# Varying a minibinder against a phosphopantetheine attachment protein

The target was a phosphopantetheine attachment protein from *Paenibacillus*.

Target sequence: MKTVTVEQRMIRLLSSEGCGVLPQSEIGRDSKLFDLGFDSLRYMELIVLLEEELGIEVPDGMLEIDSNTTVSELVRVVSRREP

Starting binder: SVQGMIEEFKAEGISMGLQAKDMMAKKYGLDFPDSVERKIRAGADRLFADYAARVDRGLPEAVIRKQLKIVKMRVVYQALRIIRPEMRELLAAQ

Every structure and every shift in binding described here was predicted, not measured.

## Helix 3 and the target's acidic patch

The first round put arginine in place of Tyr77, on the binder's helix 3, and predicted affinity increased greatly. Tyrosine had rested against the target's Met44, Ile47, Val48 and Glu51, hydrogen-bonding to the last. Arginine kept Met44, reached Leu63, formed salt bridges with Glu51 and Asp60, and hydrogen-bonded to the Val58 backbone. A long, positively charged side chain probably suited this mix of greasy and acidic surface. The variant became the working design.

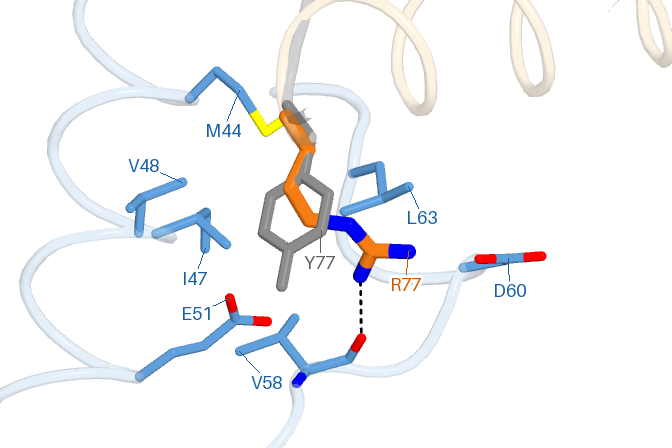
Arginine (orange) in place of Tyr77 (gray), with target residues in blue, including Met44, Glu51 and Asp60. The close-ups each come from a single predicted structure, whose polar contacts are dashed; a bond that most other predictions lack is treated as absent in the text.

## Helix 1 and the middle of helix 3

With isoleucine in place of Gln19 and leucine in place of Ala20, both on helix 1, the binder scored level with the working design. Both positions touched the target's Leu41 before and after, so extra hydrophobicity there brought no evident gain. Neither change was kept.

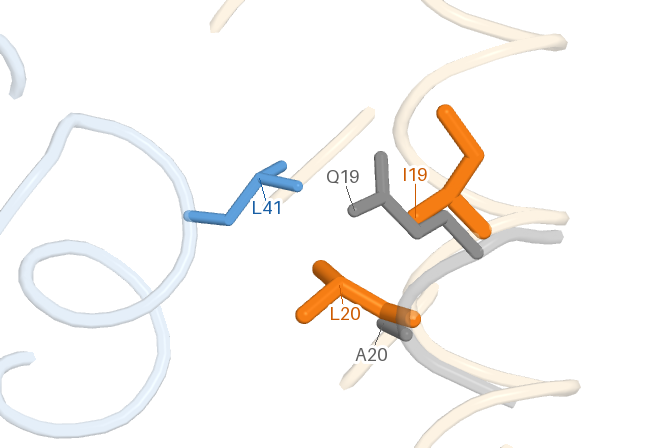
Isoleucine in place of Gln19 and leucine in place of Ala20, with the target's Leu41.

Lysine in place of Met16, together with leucine in place of Arg77, was predicted to diminish binding sharply. On helix 1, methionine had lain against the target's Ser40 and Leu41, which lysine only grazed. Leu77 met the target's Ile47 and Val48 but could not reproduce arginine's polar bonds. Either loss could have contributed.

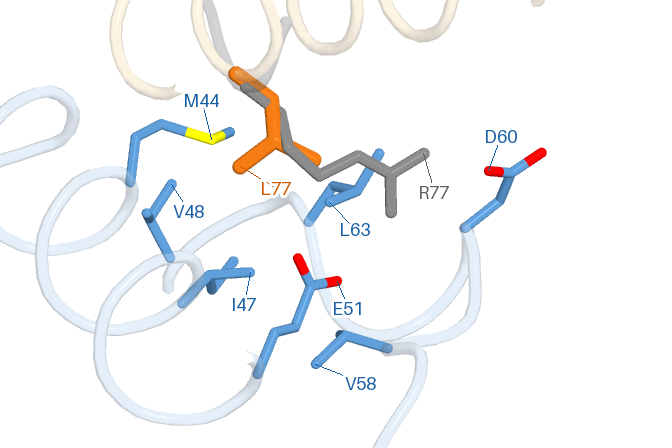
Leucine in place of Arg77, with target residues including Ile47, Val48 and Glu51.

The next round paired leucine in place of Arg77 with lysine in place of Ile70, and scored far below the working design. Lys70 gave up isoleucine's contact with the target's Asp60 and hardly reached Glu64. Position 77 again lost its salt bridges and hydrogen bond, a likely common cause, although leucine was never tried alone.

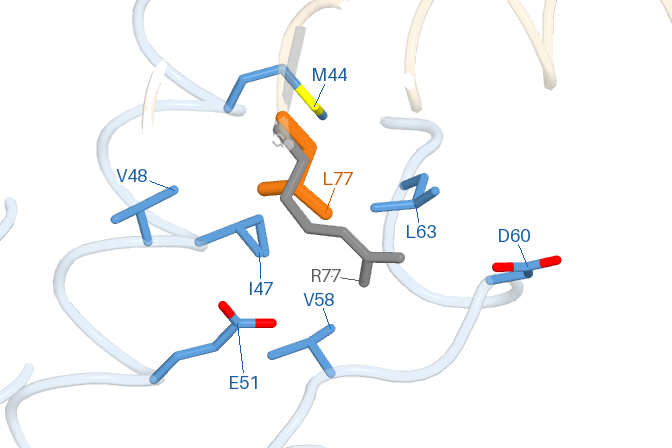
Leucine in place of Arg77, with target residues including Val58, Asp60 and Leu63.

Predicted affinity decreased with serine in place of Leu80, one turn along helix 3 from Arg77. Leucine had covered the target's Met44, Glu45 and Val48, whereas serine reached only Val48. It was probably too small and polar for this surface.

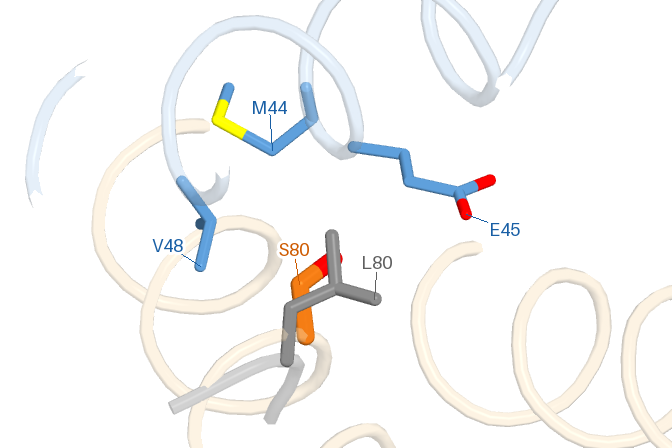
Serine in place of Leu80, with the target's Met44, Glu45 and Val48.

Leucine in place of Met23 left predicted binding about the same. Both side chains merely brushed the target's Leu41 from helix 1, and methionine stayed.

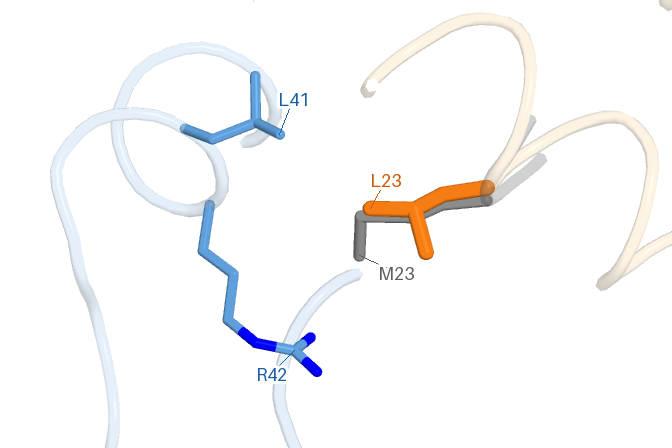
Leucine in place of Met23, with the target's Leu41 and Arg42.

## Helix 3 across from the target's Met44 and Glu64

Arginine in place of Met73, combined with proline in place of Leu80, was predicted to destabilize the complex severely. Met73 had contacted the target's Ser40, Met44 and Leu63, and Leu80 also lay on Met44. The variant could not be placed reliably on the target, so its contacts were unknown. Proline lacks the backbone hydrogen that helices use for bonding, and may have distorted helix 3.

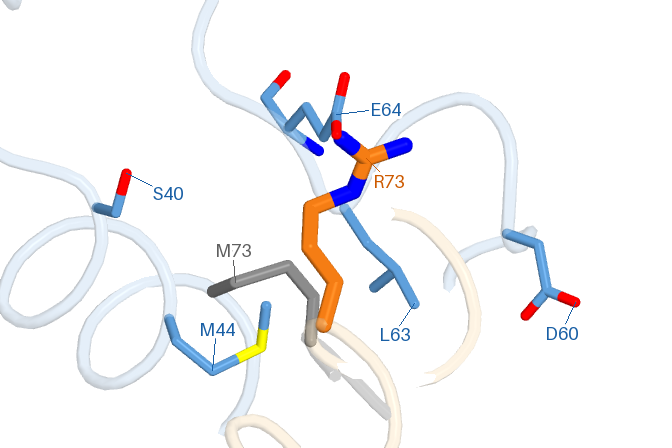
Arginine in place of Met73, overlaid on the working design's pose, with target residues including Ser40, Met44 and Leu63.

Serine in place of Lys69, combined with phenylalanine in place of Leu80, was predicted to boost binding. Lysine had leaned on the target's Glu64, while serine hydrogen-bonded to it. Phenylalanine's broad ring kept leucine's partners and added the target's Leu41. The binder's Arg81 also settled against the target's Val48, while its Gln19 left Leu41. Either change could have supplied the gain, and both joined Arg77 in the working design.

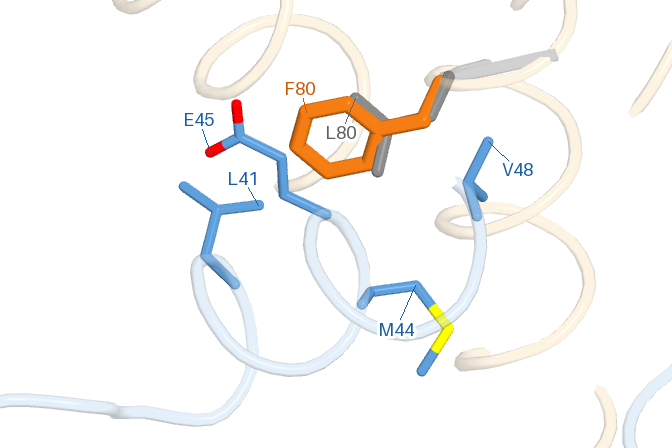
Phenylalanine in place of Leu80, with the target's Leu41, Met44, Glu45 and Val48.

With glutamate in place of Met16 and aspartate in place of Phe80, predicted affinity decreased steeply. Position 16 made little contact either way, but Asp80 retained only the target's Val48. The binder also lost Ser69's hydrogen bond and Arg84's salt bridge to the target's Glu52. The acidic target may have repelled the added negative charges.

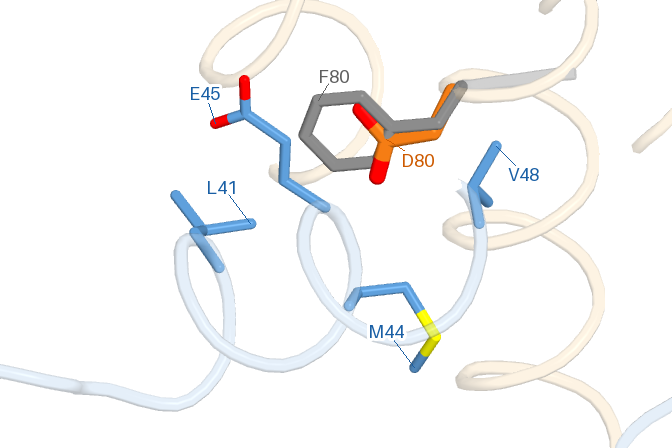
Aspartate in place of Phe80, with the target's Leu41, Met44, Glu45 and Val48.

## Along the length of helix 3

Methionine in place of Arg88 made no appreciable difference to predicted affinity. Arginine's salt bridge to the target's Glu52 disappeared, and methionine found no lasting partner. That outlying bridge seemed dispensable, though Arg88 stayed.

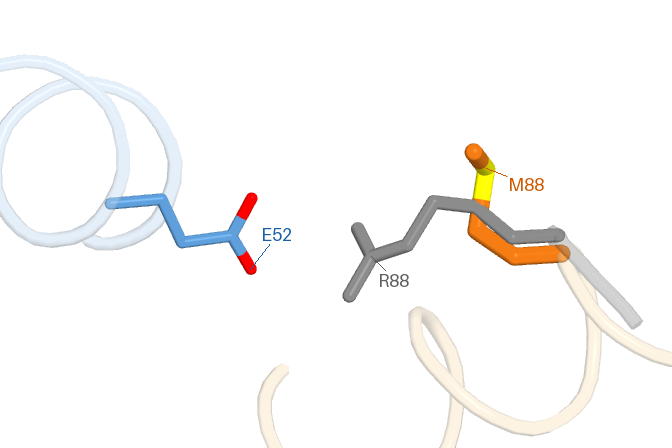
Methionine in place of Arg88, with the target's Glu52.

Arginine in place of Met73, this time alone, scored below the working design. It kept methionine's contact with the target's Met44, added Leu63 and formed a salt bridge with Glu64, but the binder's Ser69 lost its hydrogen bond to that glutamate. Competition for Glu64 was one possibility, though the contacts did not clearly explain the drop.

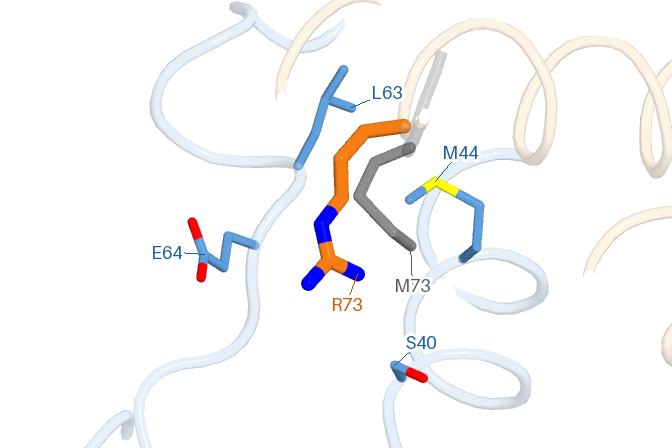
Arginine in place of Met73, with the target's Ser40, Met44, Leu63 and Glu64.

A round with leucine in place of Ala20 and valine in place of Phe80 was predicted to diminish binding greatly. Leu20 pressed on the target's Leu41, which alanine had scarcely reached, but Val80 held only Val48. Because Leu20 had appeared in an earlier neutral pair, valine's short reach was the likelier cause.

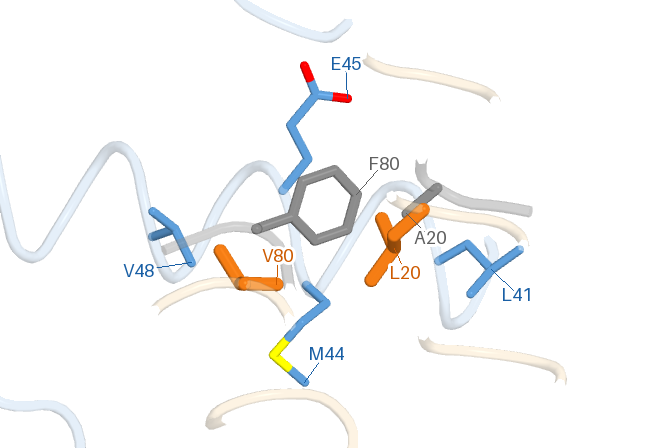
Leucine in place of Ala20 and valine in place of Phe80, with the target's Leu41, Met44, Glu45 and Val48.

Predicted binding held steady with arginine in place of Lys39 and valine in place of Ile70. Position 39, on helix 2, had no consistent target partner in either form, and valine sat against the target's Asp60 as isoleucine had. Neither change was carried forward.

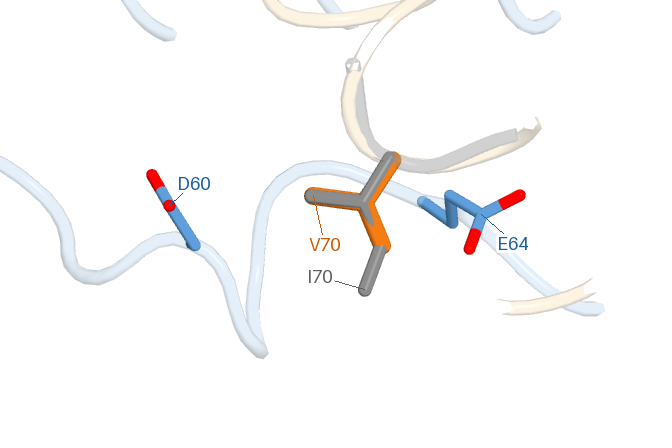
Valine in place of Ile70, with the target's Asp60 and Glu64.

Isoleucine in place of Phe80 scored about even with the working design. It covered the target's Met44, Glu45 and Val48 but missed Leu41. The binder's Gln19, Met24 and Met73 picked up the target's Leu41, Glu45 and Leu63 respectively, perhaps compensating. An aromatic ring thus appeared optional, though Phe80 remained.

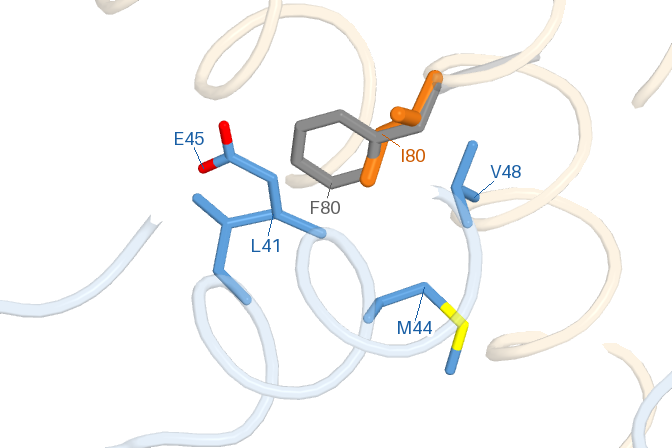
Isoleucine in place of Phe80, with the target's Leu41, Met44, Glu45 and Val48.

With threonine in place of Ile70, predicted affinity was essentially unchanged. Threonine, branched like isoleucine but polar, preserved the contact with the target's Asp60, suggesting a tolerant position. Isoleucine was retained.

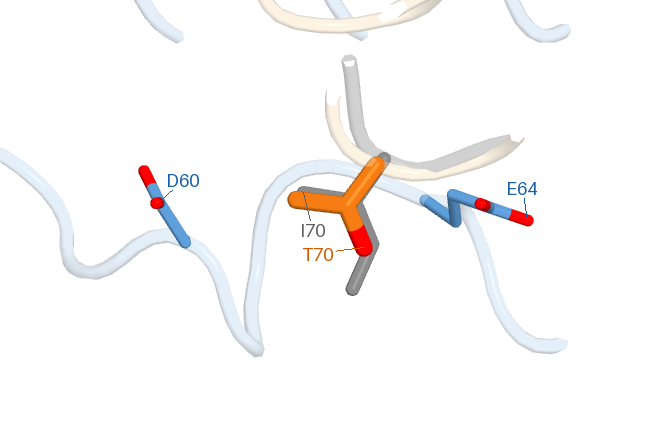
Threonine in place of Ile70, with the target's Asp60 and Glu64.

Aspartate in place of Phe80, on its own, was predicted to destabilize the complex. Of the ring's target partners only Val48 remained, and the binder's Arg84 switched its salt bridge from the target's Glu52 to Glu45. Lost hydrophobic cover was again a plausible cause. The loss was smaller than when the binder also carried Glu16, suggesting that glutamate had done harm of its own.

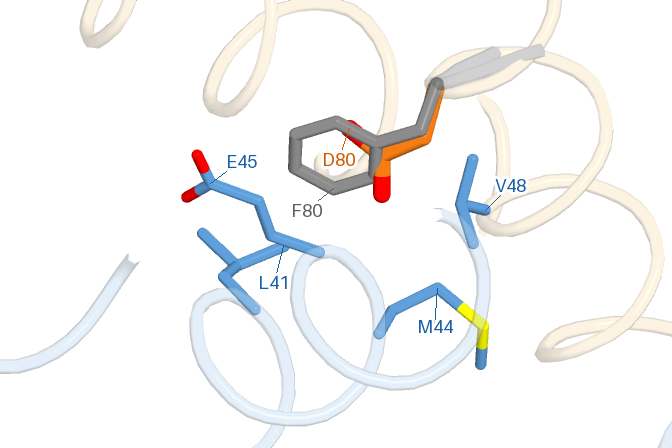
Aspartate in place of Phe80, with the target's Leu41, Met44, Glu45 and Val48.

Predicted affinity decreased with threonine in place of Arg77. In the working design, arginine bridged to the target's Glu51, Glu57 and Asp60 and bonded to the Val58 backbone. Threonine simply rested on Met44, Ile47 and Val48. As with tyrosine and leucine, contact with Ile47 and Val48 apparently could not match arginine's polar network.

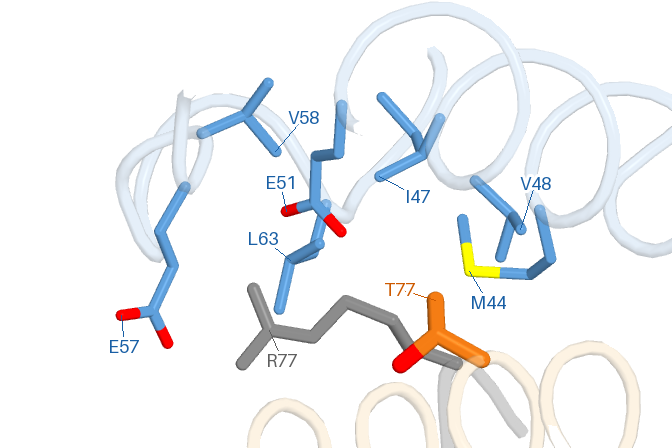
Threonine in place of Arg77, with target residues including Met44, Ile47, Val48, Glu51 and Glu57.

## The whole interface

The best design overall carried serine in place of Lys69, arginine in place of Tyr77 and phenylalanine in place of Leu80. It scored far above the start, and its interface was modelled with confidence.

Best design: SVQGMIEEFKAEGISMGLQAKDMMAKKYGLDFPDSVERKIRAGADRLFADYAARVDRGLPEAVIRKQLSIVKMRVVRQAFRIIRPEMRELLAAQ

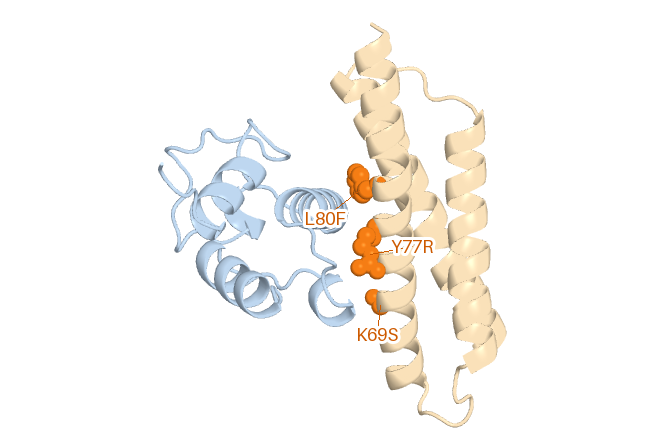
The whole complex, with the target pale blue, the binder pale orange and its changed side chains, Ser69, Arg77 and Phe80, as orange spheres.

The predictions favored an interface carried by the binder's helix 3, especially positions 77 and 80. At 77 they favored arginine, which could lie across the target's Met44 and Leu63 and reach the acidic residues nearby. At 80 they favored a large hydrophobic side chain spanning the target's Met44, Glu45 and Val48, with phenylalanine and isoleucine about equal. Methionine was preferred to arginine at 73, while serine at 69 was supported only in company with the change at 80.

The binder's Val76, Arg81 and Arg84 also contacted the target but were never varied, and positions 19, 20, 23, 39, 70 and 88 each tolerated at least one change. The choices to avoid, according to the predictions, were uncharged replacements for Arg77, small or acidic side chains at 80, and probably glutamate at 16 or proline within helix 3.